The target was ribosome-binding factor A from Chloroflexota, a bacterial protein that helps the small ribosomal subunit mature. Its site consisted of loops and an adjoining stretch of helix, and the binder was an antibody Fv.

Target sequence: MARTREISKQRIQEGLHQVLADLLRLELRDERLQFVTITSVALDAALATAEVWVCAPAGKPNLQSKILAALDENSPLLRRELAARVRLRRIPALRFRWDPAPDHAAHMEDLIASLPDAHA

Starting design: VH: QVQLQQSGPELVKPGASVKISCKASGYDFEDHSINWVKQRPGQGLEWIGRILLFNDDINYSEKFKGKATLTADKSSSTAYMHLSSLTSVDSAVYFCARRDSSSSIEGGFAYWGQGTSVTVSS VL: DILLTQSPAILSVSPGERVSLSCRASQSVGNVLHWYQQRTNGSPRPLIKYATQSVSGIPSRFSGSGSGTDFTLNINSVESEDIADYFCQQGLSTPTTFGAGTKLELK

Folding the sequences together gives this model.
């Protein structure tokens, strides 16, 4: 029972990840989000909320928050398109989170390149 | 009530440069790109390039690299196109345009400036 | 670059006629094909987006059809105010490209 539910949840998470990635690339096509990658999707136990982890090429200090805000602006559209493509009784609320691991090395390189003559 | 207001007509000599402005209003300027389009008399439209302040992304059509330079000023909500080394083939009407509110890179241009006529005469 | 070929180049019509304007792409653009009207000395005005979707505020006599490589703009009863140039645009591939247009004129 518990192992069967965990396998089912992992399959749903993989399905959501694939569909959301396709939506960003093919359907949504928001010009602010063209370089955004979904790195993982994690559902809560009730399947009510999906945490969607994202990254993008490193950039200016507040670019992360701007990307997350732009993703939130698109959340109603993304949920509507998910409803058309996945078979779930209820489409989870989407919560976008920044994945720091891929971005950390690029951020440090960008920060180093911008010291101090470039940063003025 | 998105509006794009362009600078007035330019009459210039060969070899000169011009800078066309496009002042945007009615939306958050950095969240939508400004695209530039050329129209020669009796001809179709040619896409020149786009600028997006959200992530400092600037793209040019290969044909216009070296001819056009796109800049923008967030504080005045104004985009600029600088055209250099003008010749008779640069005589055209130049438009700025913005995609529809979906911000899709595939979207059509929903909002257009009134156009800026550039005439290069000897 | 994706070439868009519009035909006919000039179309002469009487008020009340149904007309069809063709746009053919050199390779598939899916449904990412947009239509514009441009009156003399005017800016392009969006008519149809994504091949078939009406732009808000556009008269219902305008409609679009097609997908892939073959697209059509229909005007089911031409009015005198429809005299203009009509352009298609593909937005799928960079650079975005436009057709050379069809000039609609009165007989």
């Amino acid at each position: 029972m518990a192992r069967t539910r965990e396998i089912s949840k992992q399959r749903i998470q993989e399905g959501l990840h694939q569909v959301l990635a396709d939506l960003l690339r093919l359907e949504l096509r928001d010009e602010r989000l063209q370089f955004v990658t979904i790195t993982s999707v994690a559902l809560d136990a009730a399947l009510a909320t999906a945490e969607v982890w994202v990254c993008a090429p490193a950039g200016k200090p507040n670019l992360q928050s701007k990307i997350l805000a732009a993703l939130d602006e698109n959340s109603p559209l993304l949920r509507r398109e998910l409803a058309a493509r996945v078979r779930l009784r209820r489409i989870p609320a989407l919560r976008f989170r920044w994945d720091p691991a891929p971005d950390h090395a690029a951020h440090m390189e960008d920060l180093i390149a911008s010291l101090p003559d470039a940063h003025a | 009530q998105v509006q794009l207001q362009q600078s007035g007509p330019e009459l210039v000599k060969p070899g000169a440069s011009v800078k066309i402005s496009c002042k945007a209003s009615g939306y958050d300027f950095e969240d939508h790109s400004i695209n530039w389009v050329k129209q020669r008399p009796g001809q179709g439209l040619e896409w020149i390039g786009r600028i997006l302040l959200f992530n400092d992304d600037i793209n040019y059509s290969e044909k216009f690299k070296g001819k056009a330079t796109l800049t923008a000023d967030k504080s005045s909500s104004t985009a600029y196109m600088h055209l250099s080394s003008l010749t008779s083939v640069d005589s055209a009407v130049y438009f700025c345009a913005r995609r529809d509110s979906s911000s899709s890179i595939e979207g059509g241009f929903a909002y257009w400036g009134q156009g800026t006529s550039v005439t290069v005469s000897s | 670059d994706i070439l868009l070929t519009q035909s006919p180049a000039i179309l002469s019509v009487s008020p009340g006629e149904r007309v069809s304007l063709s746009c053919r792409a050199s390779q598939s653009v899916g449904n990412v094909l947009h239509w514009y009207q441009q009156r003399t000395n005017g800016s392009p005005r969006p008519l149809i987006k994504y091949a078939t979707q009406s732009v808000s505020g556009i008269p219902s006599r305008f409609s679009g059809s097609g997908s892939g490589t073959d697209f059509t703009l229909n005007i089911n009863s031409v009015e005198s105010e429809d005299i203009a140039d009509y352009f298609c645009q593909q937005g799928l591939s960079t650079p975005t490209t436009f057709g050379a247009g069809t000039k609609l004129e009165l007989k």

The site spanned L28 to F35 and G59 to K66, mixing charged and hydrophobic side chains. Target residues carry no prefix, H: and L: mark the antibody's heavy and light chains, and numbering is sequential along each chain. All structures and effects on binding came from computation, with nothing measured at the bench.

The first mutant was H:S33D, in CDR-H1, where the serine hydrogen-bonded to E31 through both backbone and side chain. It was predicted to bind far less strongly than the starting design. No reliable bound structure emerged, but aspartate probably put one negative charge against another.

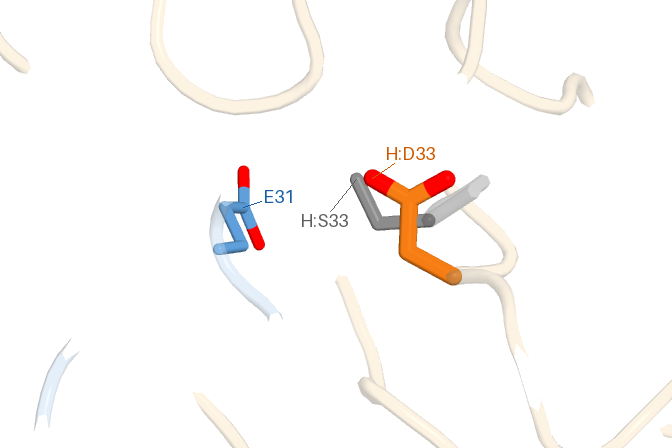
H:S33D beside E31, with the old side chain in gray, the new one in orange and the target in blue. These views use one predicted model apiece and draw its polar contacts as dashes; some don't hold up in repeat predictions, and the text doesn't count them.

H:L52N and H:F54Q in CDR-H2 came with H:S104T in CDR-H3. H:L52 had rested on E31 and H:F54 on R32, L63, K66 and I67, while H:S104 grazed L28 to D30. These changes produced much weaker predicted binding, and the antibody could not be placed with confidence. Making two hydrophobic contacts polar was a plausible cause, though no change was isolated.

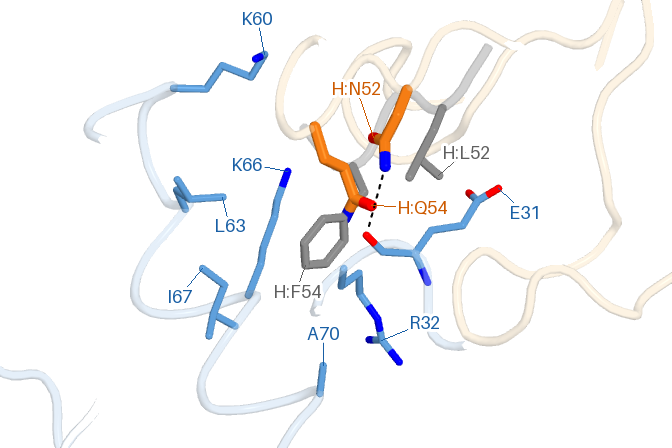
H:F54Q and H:L52N near E31, R32, L63, K66 and I67.

Another mutant combined H:D31E, H:F54R and H:D56T. H:D31 had formed a salt bridge with R32 and H:D56 with K60, while H:F54 lay against the helix. The model put it far behind the starting design, without a dependable complex. An arginine near R32 and K66 may have been repelled, and threonine could not keep the charge pairing with K60.

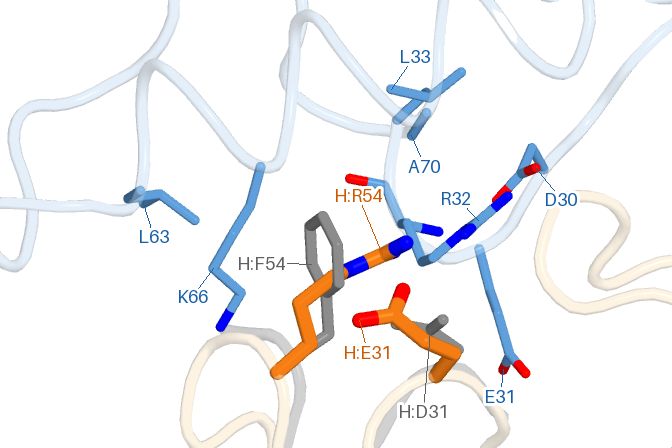
H:F54R and H:D31E, overlaid on the earlier pose, near R32, L63 and K66.

H:F54Y, H:D57R and H:R99S altered the same phenylalanine, an aspartate that brushed F35, and an arginine salt-bridged to E31. This mutant was expected to bind far less strongly than the starting design. Its placement was uncertain, so losing a positive partner for E31 was only one possible explanation.

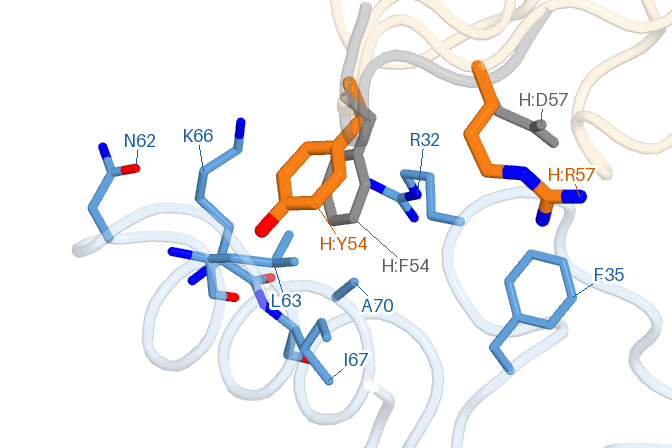
H:F54Y and H:D57R, overlaid on the earlier pose, near R32, F35, L63 and K66.

H:S104A removed the hydroxyl from the serine that skimmed L28, R29 and D30. It left predicted binding essentially unaltered and was not kept. Alanine only grazed R29, suggesting that the hydroxyl had contributed little.

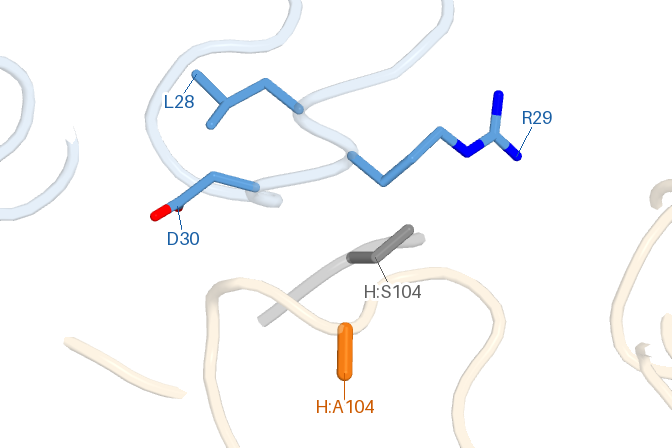
H:S104A beside L28, R29 and D30.

H:E30Y, H:R99N and H:S103W were made together. H:E30 had paired with K66 and H:R99 with E31, while H:S103 lightly touched R29 to E31. The mutant came out far behind the starting design in the prediction, with no trustworthy bound arrangement. Removing two salt bridges was a likely cost, although the bulky tryptophan may also have mattered.

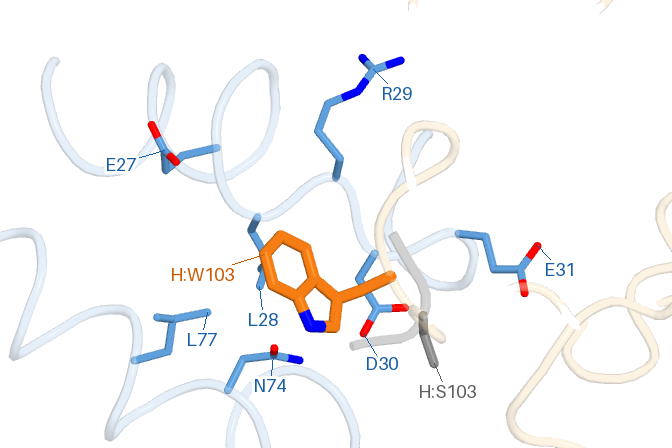
H:S103W, overlaid on the earlier pose, near R29, D30 and E31.

H:E106K reversed the charge of a CDR-H3 glutamate that lay against R29 and formed a salt bridge with it. The mutant was computed to bind less strongly than the starting design. Lysine made no lasting target contact, consistent with R29 favoring an acidic partner here.

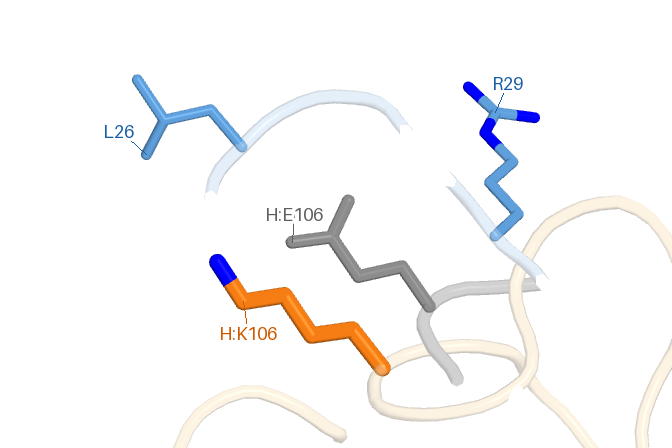
H:E106K with L26 and R29.

H:I105V shortened a residue that packed against R29, E31 and Q34 and shared a backbone hydrogen bond with R29. It gave about the same predicted binding and was not carried forward. Valine preserved all those contacts, so isoleucine's extra carbon seemed dispensable.

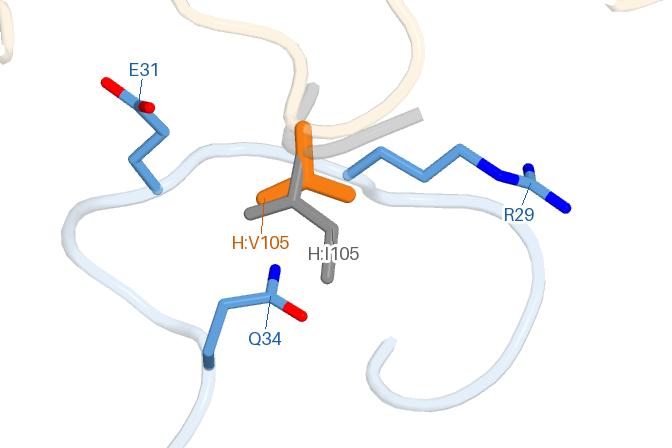
H:I105V beside R29, E31 and Q34.

H:N55P replaced a CDR-H2 asparagine in faint contact with E31, F35 and L63. The model placed it behind the starting design. Proline and H:S103 both settled against R32, and H:D28 and H:D31 gained salt bridges to K66. These gains did not explain the decline; perhaps proline strained the loop's backbone.

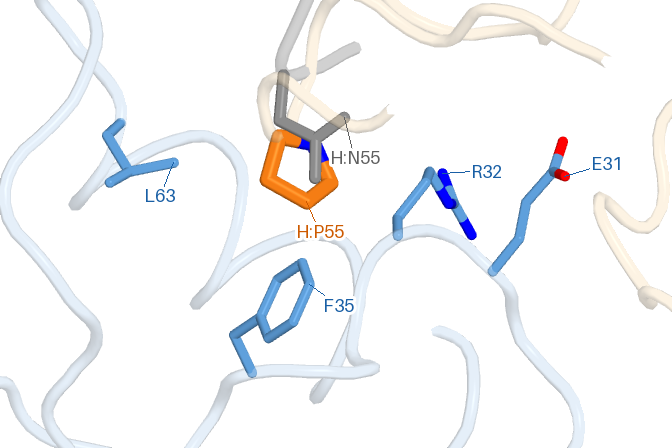
H:N55P with E31, R32, F35 and L63.

H:S103H enlarged the serine that only just reached R29, D30 and E31. This mutant was predicted to bind more strongly than the starting design and became the best design so far. Histidine lay against R32 and made a backbone-to-backbone hydrogen bond with E31, while H:D31 gained a salt bridge to K66. The ring probably helped seat CDR-H3 against the target loop.

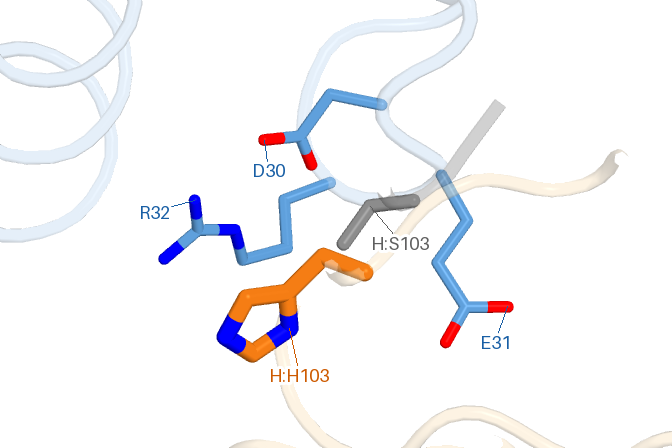
H:S103H beside D30, E31 and R32.

On that background came H:F54L, H:S104D and H:I105R. H:F54 had contacted R32, L63, K66 and I67, H:S104 had grazed R29, and H:I105 had rested on R29 and E31, with a backbone bond to R29. Together the changes produced tighter predicted binding, and all were kept.

Leucine retained the ring's contacts except I67. Aspartate formed a salt bridge with R29, and arginine kept the R29 backbone bond while adding a hydrogen bond to the backbone of L28. Elsewhere, H:D28 paired with K66, and H:N55 engaged F35 and the E31 backbone. A fuller polar network around R29 may have helped, but no single change could be credited.

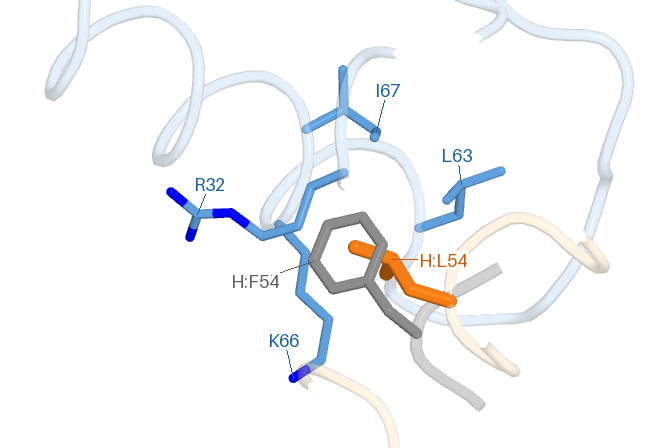
H:F54L with R32, L63, K66 and I67.

H:L52F put an aromatic ring in place of the leucine lying against E31. It came out roughly level with the best design so far in the prediction and was not retained. Phenylalanine reached R32 as well as E31, but the added contact brought no evident benefit.

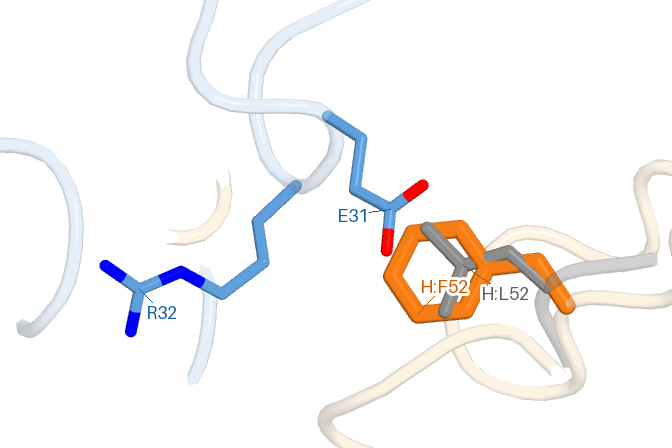
H:L52F beside E31 and R32.

H:L52F was then combined with H:L53F and H:N55L. H:L52 had touched E31, H:L53 had brushed K60, and H:N55 had rested on F35 while hydrogen-bonding to the E31 backbone. The mutant was expected to bind more strongly than the best design so far, and took its place.

H:F52 contacted E31 and R32, H:F53 lay against K60, and H:L55 kept the F35 contact without the hydrogen bond. H:L54 left R32 but gained a backbone bond with K60, and both it and H:E30 now touched N62. Nonpolar side chains plausibly suited the F35 ring and the hydrocarbon stem of K60. Since H:L52F alone had been neutral, the gain apparently needed one or both of the other changes, possibly acting with it.

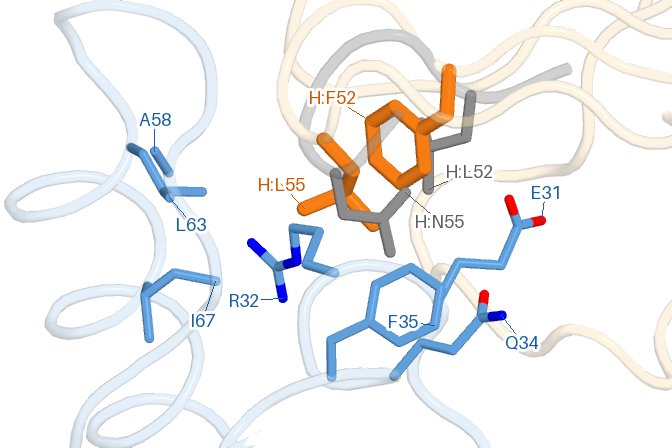
H:N55L and H:L52F near E31, R32, Q34 and F35.

H:S33F, H:F53L and H:D57H changed residues that had, respectively, hydrogen-bonded to E31, rested on K60 and rested on F35. The result was much weaker predicted binding than for the best design so far. Phenylalanine touched E31 without the hydrogen bond, leucine made no steady contact, and histidine stayed on F35. The antibody shifted, losing the contacts of H:E30 with N62 and H:F52 with E31, and the H:L54 backbone bond, although H:D56 gained a salt bridge to K60. Crowding beside E31 may have displaced it, but the changes were not separated.

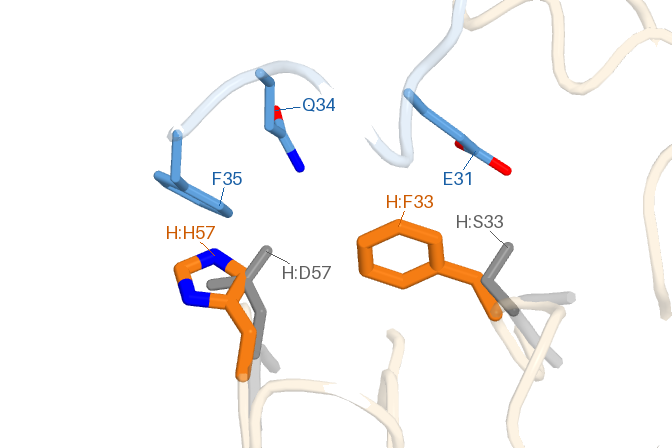
H:D57H and H:S33F with E31, Q34 and F35.

H:F52T, H:D104K and H:R105L replaced the ring on E31 and R32, the aspartate paired with R29, and the arginine bonded to the L28 and R29 backbone. The model put this mutant far behind the best design so far and found no convincing complex. Repulsion between lysine and R29 was a reasonable suspect, alongside lost packing and side-chain hydrogen bonds.

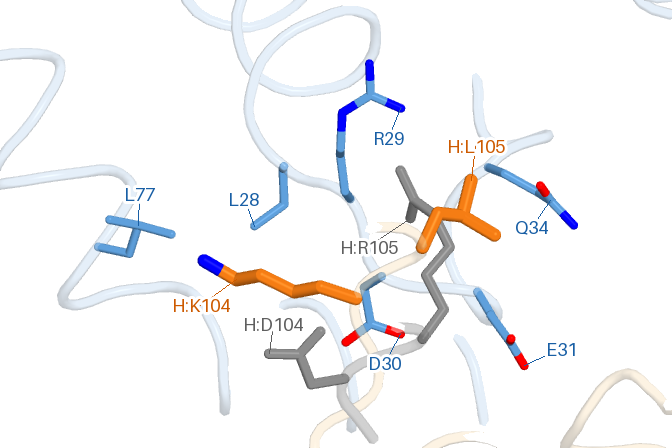
H:R105L and H:D104K near L28, R29, D30 and E31.

The best design overall carried H:L52F, H:L53F, H:F54L, H:N55L, H:S103H, H:S104D and H:I105R. It had a confidently modelled interface and was predicted to bind far better than the starting design.

Final design: VH: QVQLQQSGPELVKPGASVKISCKASGYDFEDHSINWVKQRPGQGLEWIGRIFFLLDDINYSEKFKGKATLTADKSSSTAYMHLSSLTSVDSAVYFCARRDSSHDREGGFAYWGQGTSVTVSS VL: DILLTQSPAILSVSPGERVSLSCRASQSVGNVLHWYQQRTNGSPRPLIKYATQSVSGIPSRFSGSGSGTDFTLNINSVESEDIADYFCQQGLSTPTTFGAGTKLELK

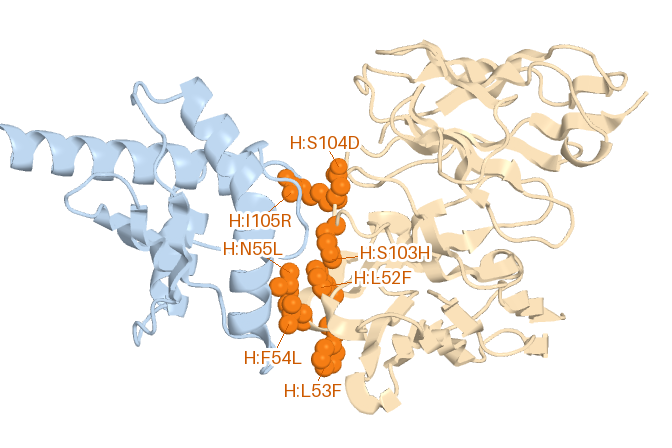
The whole final complex, with the target in pale blue, the binder in pale orange and side chains that differ from the start as orange spheres.

The predictions favored a binder that matched this site's charges locally, through its heavy-chain loops. E31 was met by the positive H:R50 and H:R99 and the small hydrogen-bonding H:S33. R29 was met by the acidic H:D104 and H:E106, and K66 by H:D28, H:E30 and H:D31. H:H103 and H:R105 held the target loop's backbone, while hydrophobic residues from H:F52 to H:L55 covered R32, F35, K60 and the helix around L63, with no need for a ring at H:L54.

The predictions disfavored an acid at H:S33, a positive charge at H:E106 and proline in place of H:N55. With less certainty, because those changes came in groups, they also argued against bulk at H:S33, removing H:R99, a positive charge at H:D104, and polar replacements for H:F52 or H:L54.